The target is a truncated long-chain-fatty-acid–CoA ligase from Carboxydothermus: MTPREIEDVFYEYAEVLDVAVVGINEPLATENAVAFVVLKDKAYVEKLLEFCRTKLPPRYIPKKIIPVDFIPKTKTGKVLFGELKEKAI

The starting binder was a 120-residue nanobody: QVQLQESGGGLVQPGGSLRLSCAASGSSGTFLMSGWYRQTPGNQRELVATIKANGTIVYADSLKGRFTISRENAENTVYLQMNSLKPEDTAIYYCKYLLRDPDGEYNHYWGQGTQVTVSS

The two are predicted to dock like this:
Amino acid sequence: MTPREIEDVFYEYAEVLDVAVVGINEPLATENAVAFVVLKDKAYVEKLLEFCRTKLPPRYIPKKIIPVDFIPKTKTGKVLFGELKEKAI
Amino acid sequence: QVQLQESGGGLVQPGGSLRLSCAASGSSGTFLMSGWYRQTPGNQRELVATIKANGTIVYADSLKGRFTISRENAENTVYLQMNSLKPEDTAIYYCKYLLRDPDGEYNHYWGQGTQVTVSS
């Protein structure tokens, strides 16, 4: 399961407005994945985690779900994964 | 490639109504989510409403019951019906589309914004 496929599951949760999933050591190291999420309300983080437990195999559930105000992007709207990987450490 | 056409903004008296529309054209991607955000000078864009491909709708709590988002799939157009408008609703309203291209990449598109002014 790829980070993009994990993001698809996050988007199924109503309160998710934006998401980016990064692997800390490599794109294939999903057991170390960190999810950055923009939520309607940051109080939904625990409910989002419960939702993930119902939708993802345990090894693909991100180790951290980090609520943020925005996900940094280029001028063309592409996620700046390098910046996110630094914050995930 | 994707072009967003926003319309429906303008000047209206308190208690009035406006209907915003945002039509997307030139898309080769799969629709995932669309919505409306608004911004006043000196502030961050704030959520108004979203609608997802699975039909899930979310509203900002402060706007509940006054605004209604809907989507016309055949026209790839999202609407925001704004009723009982108040001066504090004065802002630039931006539509946003989230599409997934055939390569699986998420593409985030913003409209140019349409001014809504509520003043007597």
């Amino acid at each position: 399961m790829t980070p993009r496929e994990i993001e698809d599951v996050f988007y199924e949760y109503a309160e998710v407005l934006d998401v980016a999933v990064v692997g800390i050591n490599e794109p294939l190291a999903t057991e170390n994945a960190v999810a950055f999420v923009v939520l309607k309300d940051k109080a939904y983080v625990e409910k989002l985690l419960e939702f993930c437990r119902t939708k993802l195999p345990p090894r693909y559930i991100p180790k951290k779900i980090i609520p943020v105000d925005f996900i940094p992007k280029t001028k063309t709207g592409k996620v700046l994964f390098g910046e996110l990987k630094e914050k995930a450490i | 490639q994707v072009q967003l056409q926003e319309s429906g903004g303008g000047l209206v008296q308190p208690g009035g109504s406006l209907r915003l529309s945002c039509a997307a054209s030139g898309s080769s991607g799969t629709f995932l989510m669309s919505g409306w955000y608004r911004q006043t000078p000196g502030n961050q864009r704030e959520l108004v409403a979203t609608i997802k491909a699975n039909g899930t709708i979310v509203y900002a709590d402060s706007l509940k019951g006054r605004f209604t988002i809907s989507r016309e799939n055949a026209e790839n157009t999202v609407y925001l019906q704004m009723n009982s408008l108040k001066p504090e609703d004065t802002a630039i309203y931006y539509c946003k589309y989230l599409l997934r291209d055939p390569d699986g990449e998420y593409n985030h598109y913003w409209g140019q914004g349409t001014q809504v002014t509520v003043s007597s």

The site centered on a target helix bearing Arg4, Glu7, Asp8, Tyr11 and Glu12. Ala14, Glu15 and Leu17 followed it, with the target's Lys40, Lys73 and Lys78 nearby. Residues are numbered sequentially along each chain, without an antibody numbering scheme. All structures and effects on binding described here were computed from a model's assessment of the interface, and none was measured.

The first variant changed the binder's tyrosine 106 to alanine in CDR3, for a predicted gain. Tyr106 had packed against the target's Glu7 and Tyr11 and hydrogen-bonded to Asp8, whereas alanine only grazed Tyr11. However, the binder's Leu32 now reached Tyr11, and its Arg100 lay against the target's Arg4. Removing the ring may have let these neighbors settle onto the helix, outweighing a few contacts lost elsewhere. Ala106 was carried forward.

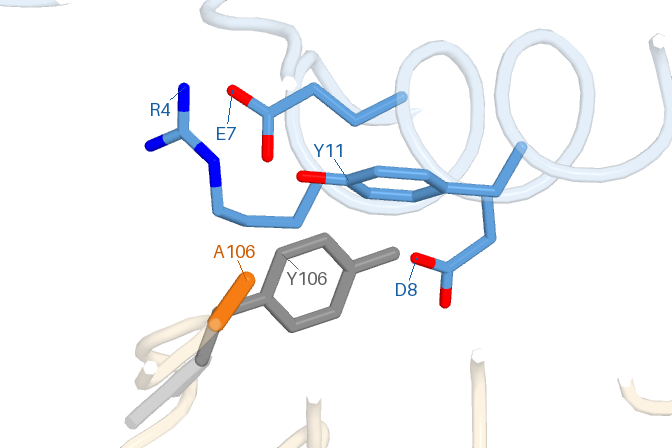
Tyrosine 106 to alanine beside the target's Arg4, Glu7, Asp8 and Tyr11, with the old side chain gray, the new one orange and target residues blue. Here and below, any dashes link polar atoms that lie close in one sampled model; the text follows the consensus of the predictions, so the two can differ.

Methionine 33 to leucine, valine 58 to alanine and arginine 100 to tyrosine together ranked far lower, and the model could not place the binder reliably. Met33 had rested on the target's Leu17, and Val58 on Ala14 and Lys40. Arg100 had formed salt bridges with the target's Glu7 and Asp8, which neutral tyrosine cannot do. That is a plausible cause, though the substitutions were not separated.

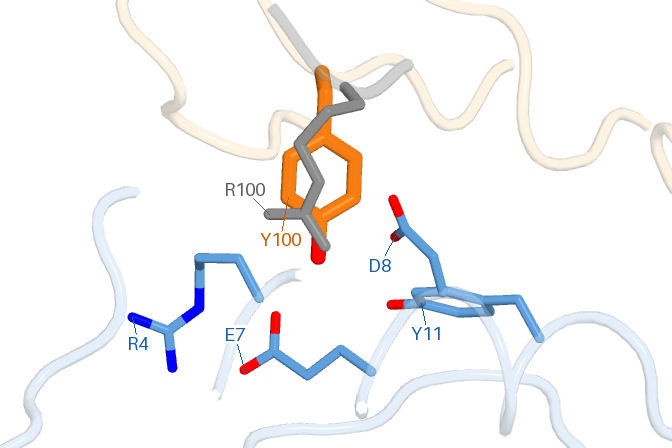
Arginine 100 to tyrosine, laid onto the earlier pose, with the target's Arg4, Glu7, Asp8 and Tyr11.

Asparagine 107 to leucine, in CDR3, was predicted to weaken binding. Asparagine had brushed the target's Lys78, while leucine found no lasting partner. A polar group may be the better neighbor for lysine, but the contacts explain little, since the binder also regained some with the target's Lys40 and Lys73.

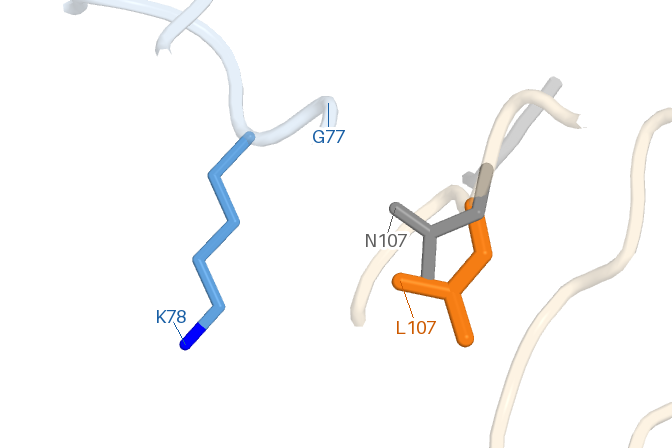
Asparagine 107 to leucine near the target's Gly77 and Lys78.

In CDR2, threonine 56 to alanine, isoleucine 57 to threonine and valine 58 to alanine were jointly predicted to boost binding. Both alanines still packed on the target's Ala14, and Thr57 just reached it, although position 58 let go of the target's Lys40. The binder's Met33 gained contact with the target's Tyr11 as its Lys52 stopped packing there. Smaller side chains may have allowed a closer fit. All three were kept.

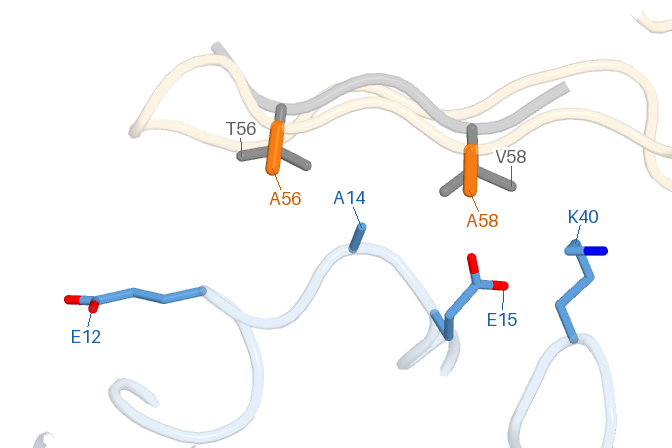
Valine 58 and threonine 56 to alanine, with the target's Glu12, Ala14, Glu15 and Lys40.

Arginine 100 to glycine brought a large predicted loss, leaving no dependable pose. Gone were the salt bridges to the target's Glu7 and Asp8, along with packing and a backbone hydrogen bond at its Arg4. This lone substitution suggests that a long, positive side chain anchors CDR3 to the acidic patch, despite the like charge of Arg4.

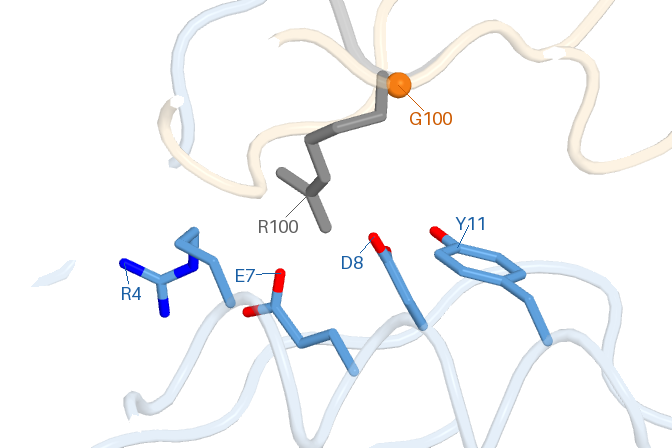
Arginine 100 to glycine, laid onto the earlier pose, with the target's Arg4, Glu7, Asp8 and Tyr11.

Swapping threonine 57 to valine left the ranking essentially unchanged. The two have similar shapes and each only skimmed the target's Ala14, so the hydroxyl seemed dispensable. Thr57 stayed.

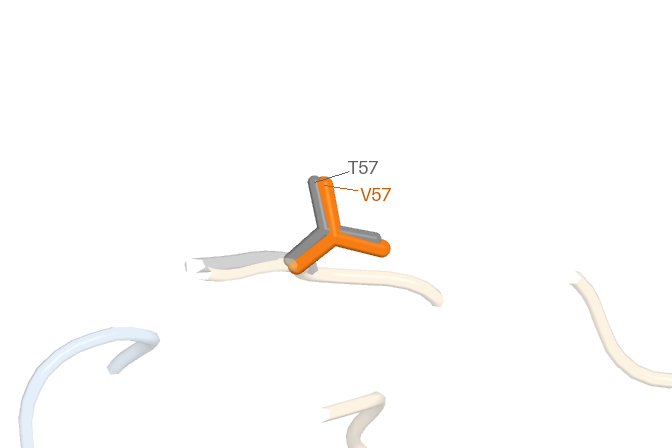
Threonine 57 to valine, with no target residue close enough to draw.

The combination of leucine 32 to glutamate, asparagine 54 to serine and lysine 96 to arginine was far inferior by the score. The binder took a different pose, with Arg96 hydrogen-bonding to the backbone of the target's Tyr11. Leu32's packing on the target's Asp8 and Tyr11 disappeared, as did Asn54's hydrogen bond to the Glu12 backbone. Putting a negative charge where leucine had met an aspartate and an aromatic ring may have contributed.

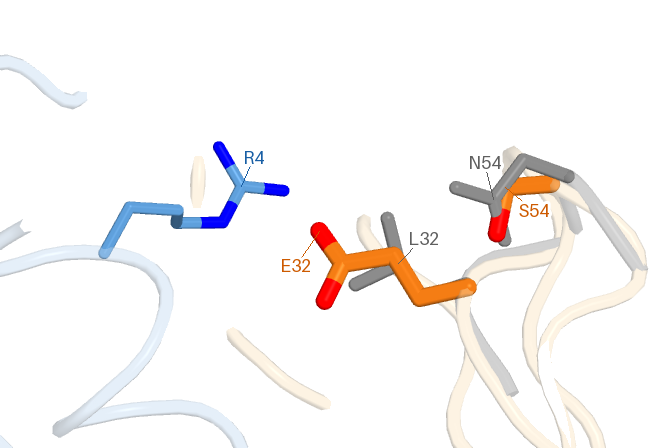
Leucine 32 to glutamate and asparagine 54 to serine, with the old binder laid onto the new pose and the target's Arg4 drawn.

Phenylalanine 31 to tyrosine, lysine 52 to alanine and glutamate 105 to aspartate were together predicted to strengthen binding. Position 31, in CDR1, stayed clear of the target. Lys52 had hydrogen-bonded to the target backbone at Tyr11, Tyr13 and Val16, while alanine simply packed on Glu12. In exchange, the binder's Thr50 bonded to the backbone of the target's Ala14, and its Ala58 reached Glu15. Asp105 formed a salt bridge with the target's Lys78, which glutamate had hardly touched. Closer CDR2 seating, the charge pair or both could account for the gain. This became the best design so far.

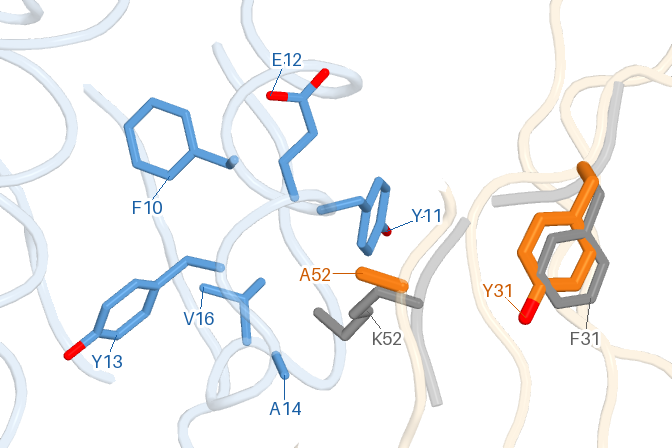
Lysine 52 to alanine and phenylalanine 31 to tyrosine, with the target's Phe10 through Ala14 and Val16.

Serine 28 to asparagine made no appreciable predicted difference and was not kept. Neither side chain at this CDR1 position engaged the target.

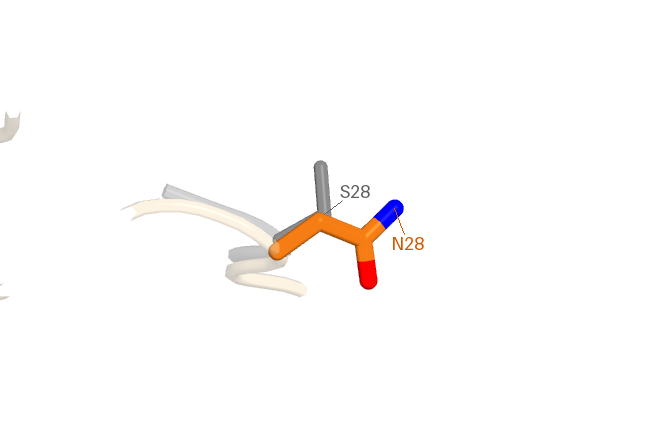
Serine 28 to asparagine, with no target residue within drawing range.

Changing leucine 98 to phenylalanine was predicted to diminish binding sharply, and no reliable pose emerged. Leu98, in CDR3, had packed against the target's Tyr11. Phenylalanine is also hydrophobic, so the likely problem was a rigid ring too large for the space.

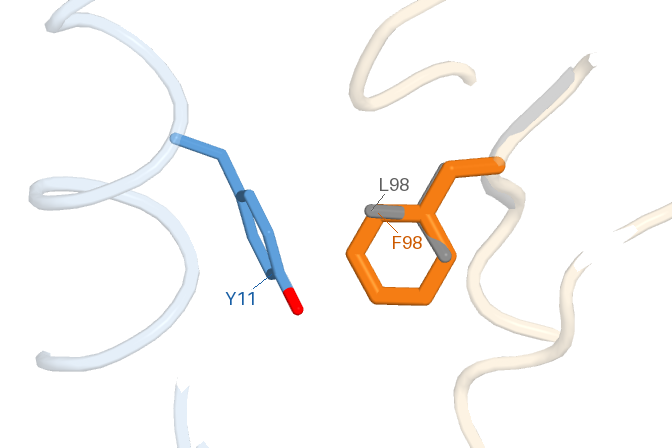
Leucine 98 to phenylalanine, laid onto the earlier pose, beside the target's Tyr11.

Asparagine 54 to leucine, leucine 98 to isoleucine and glycine 104 to threonine ranked about level with the best design so far, which stood. Isoleucine, the same size as leucine, preserved the packing on the target's Tyr11. Leu54 still lay against the target's Glu12 without the hydrogen bond, suggesting that bond was not essential. Thr104 made only glancing contact with the target's Arg4 and Lys78.

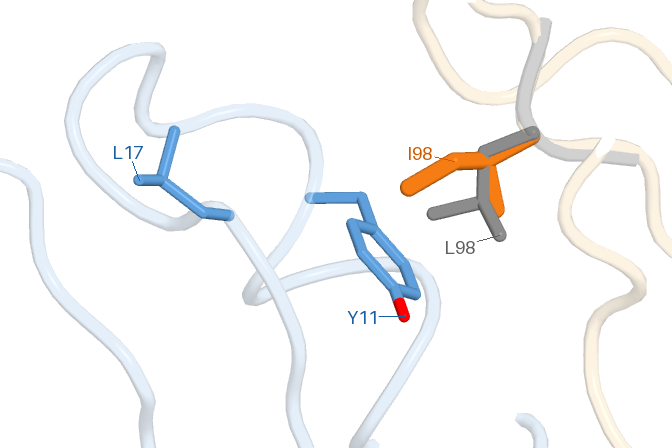
Leucine 98 to isoleucine, with the target's Tyr11 and Leu17.

With asparagine 54 to aspartate, threonine 57 to isoleucine and alanine 58 to leucine, the predicted loss was large and the binder's placement uncertain. Asn54 had touched the target's Glu12, where aspartate would pit one negative charge against another. The other two added bulk near the target's Ala14, so repulsion is only one possible explanation.

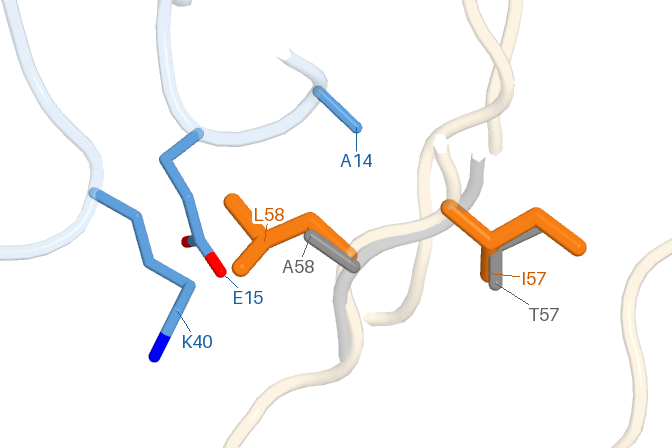
Alanine 58 to leucine and threonine 57 to isoleucine, laid onto the earlier pose, with the target's Ala14, Glu15 and Lys40.

Alanine 52 to serine, alanine 56 to glutamine and leucine 98 to glutamate ranked much lower. Glu98 gave up the packing on the target's Tyr11 and sat near the like-charged Asp8. The pose shifted, Ser52 and the Asn54 hydrogen bond both came away from the target's Glu12, and Gln56 scarcely reached it. An acid seems poorly suited to a hydrophobic contact on this acidic helix.

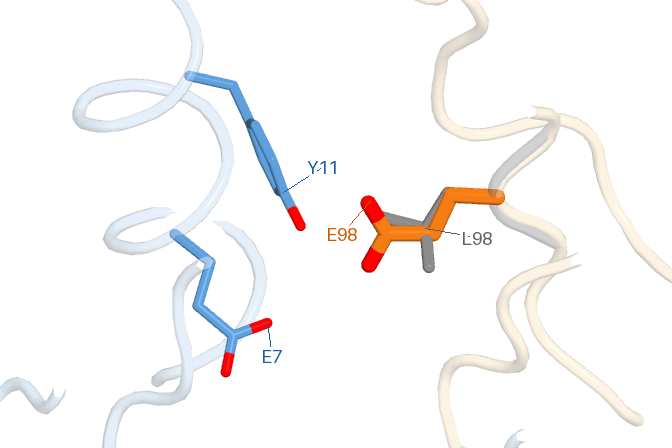
Leucine 98 to glutamate, with the old binder laid onto the new pose and the target's Glu7 and Tyr11 drawn.

Alanine 52 to threonine, threonine 57 to aspartate and leucine 98 to tyrosine also gave a steep predicted loss. Tyr98 did pack on the target's Tyr11, but in a shifted pose. The binder's Thr52 no longer packed on the target's Glu12, Asn54 lost its hydrogen bond there, and Asp57 had no steady contact. As with phenylalanine, a ring at 98 may have displaced the binder, though the CDR2 changes could share the blame.

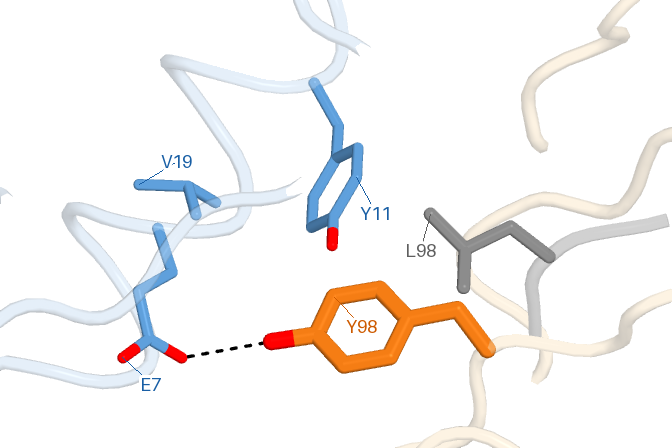
Leucine 98 to tyrosine, with the target's Glu7, Tyr11 and Val19.

A variant carrying alanine 52 to glycine, threonine 57 to isoleucine and aspartate 105 to tyrosine was markedly inferior by the score, with no trustworthy pose. Glycine removed the methyl group that met the target's Glu12, and tyrosine removed the charge paired with its Lys78. Either could matter. Isoleucine 57 had been present in earlier, well-placed designs, making it a less obvious suspect.

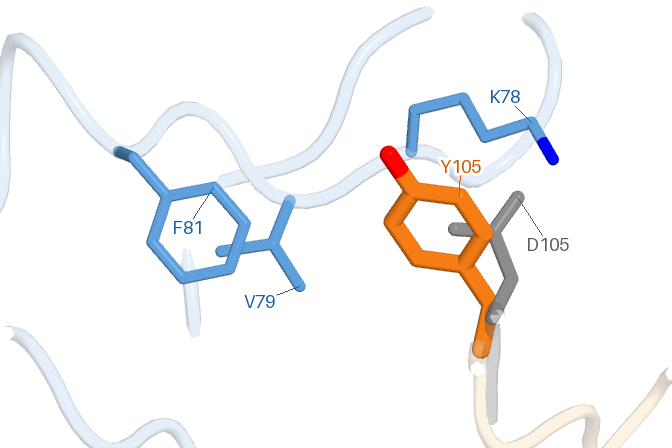
Aspartate 105 to tyrosine, with the target's Lys78, Val79 and Phe81.

Serine 28 to aspartate, serine 34 to alanine and alanine 58 to leucine were about neutral by the score and were not adopted. The CDR1 pair stayed off the target. Leu58 packed on the target's Ala14 and Glu15 and extended to Lys40, while the binder's Thr50 lost its hydrogen bond, perhaps an even trade. Leucine could thus fit at 58, which points more toward Asp54 in the earlier variant containing both.

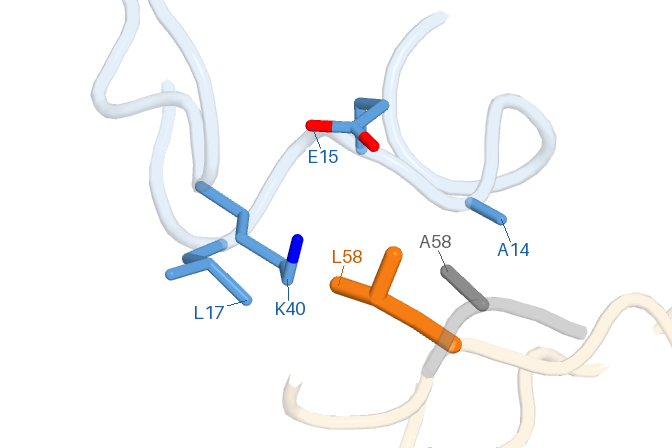
Alanine 58 to leucine, with the target's Ala14, Glu15, Leu17 and Lys40.

Aspartate 101 to glutamate barely moved the prediction and was set aside. Neither acid held a target contact. The binder's nearby Asp103 lost its salt bridge to the target's Lys78, apparently at little cost, perhaps because Asp105 still paired with that lysine.

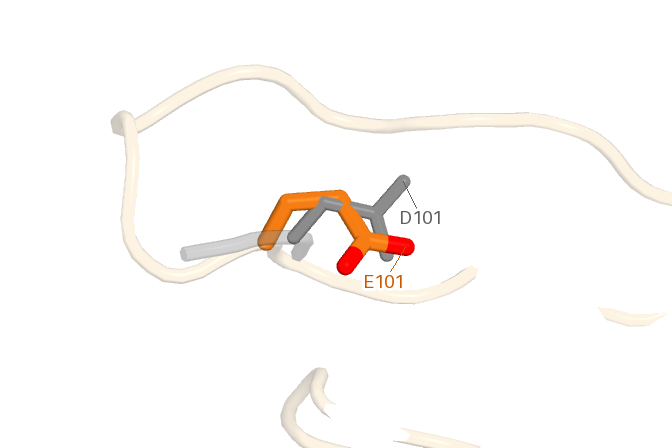
Aspartate 101 to glutamate, with no target residue near enough to show.

Leucine 99 to phenylalanine ranked about the same, and leucine was retained. Unlike its neighbor at 98, this position made no steady contact with the target, which probably explains why it accepted a ring.

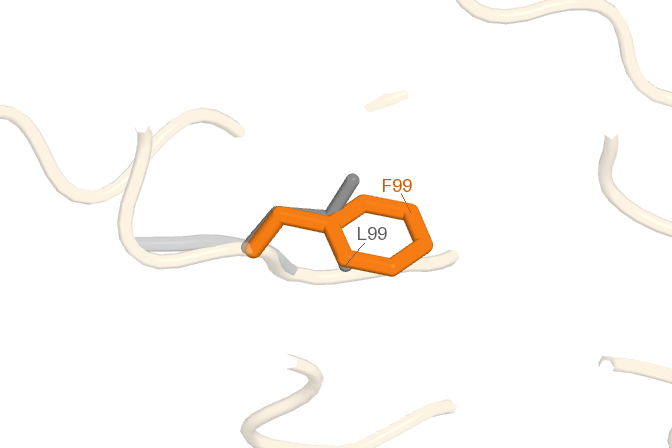
Leucine 99 to phenylalanine, with no target residue close enough to appear.

Alanine 52 to lysine, alanine 58 to valine and alanine 106 to tyrosine restored three starting residues and were predicted to weaken binding greatly. Lys52 recovered backbone hydrogen bonds to the target, Val58 reached its Lys40, and Tyr106 again bonded to Asp8 and packed on Tyr11. But the binder's Leu32 left the target's Asp8, Met33 left Tyr11, and Thr50 lost its bond to Ala14. The larger side chains seemed to make their own contacts at their neighbors' expense.

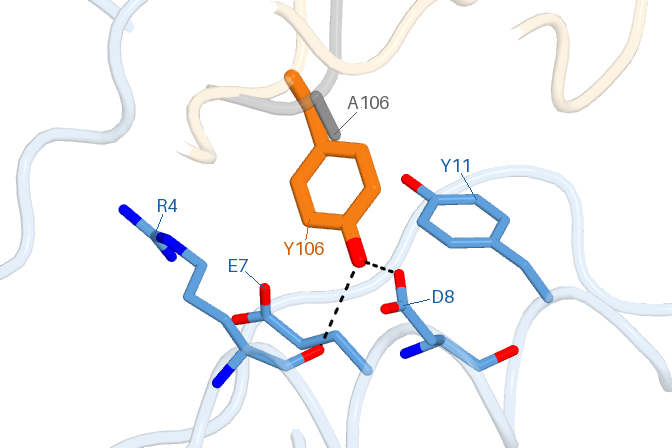
Alanine 106 to tyrosine, with the target's Arg4, Glu7, Asp8 and Tyr11.

The best design overall carried Tyr31, Ala52, Ala56, Thr57, Ala58, Asp105 and Ala106. It ranked far higher than the start and had a confidently predicted interface.

Its sequence was: QVQLQESGGGLVQPGGSLRLSCAASGSSGTYLMSGWYRQTPGNQRELVATIAANGATAYADSLKGRFTISRENAENTVYLQMNSLKPEDTAIYYCKYLLRDPDGDANHYWGQGTQVTVSS

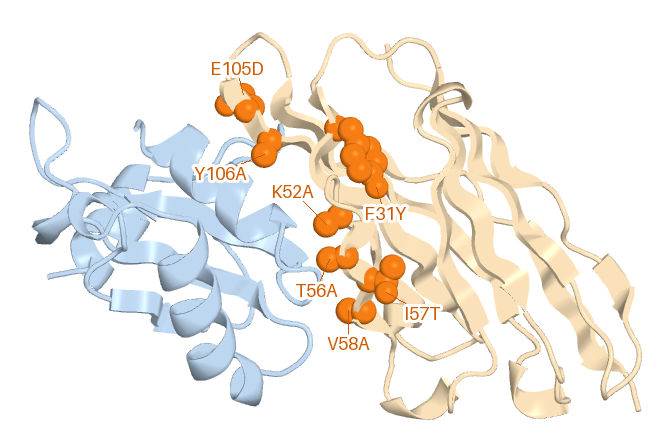
The final complex, with the target pale blue, the binder pale orange and side chains that differ from the start as orange spheres.

Against this target, the predictions favor surrounding its Tyr11 with flexible hydrophobic side chains: the binder's Leu32, Met33, and leucine or isoleucine at 98. They favor arginine at 100 for the target's Glu7 and Asp8 and, less certainly, aspartate at 105 for its Lys78. The binder's Leu47, Tyr59 and Asp61 held the target's Lys40 in the final model, but were never varied. Alanine is favored at binder position 106 and, as part of combined changes, at 52, 56 and 58, although 58 also tolerated leucine. Binder positions 28, 99 and 101 appear forgiving.

The predictions argue against rings at binder position 98, removing Arg100 and putting leucine at 107. Acids at 32, 54 or 98, facing the target's acidic helix, also look risky, though each was tried only in combination. Large side chains that add contacts but crowd their neighbors off the target are best avoided.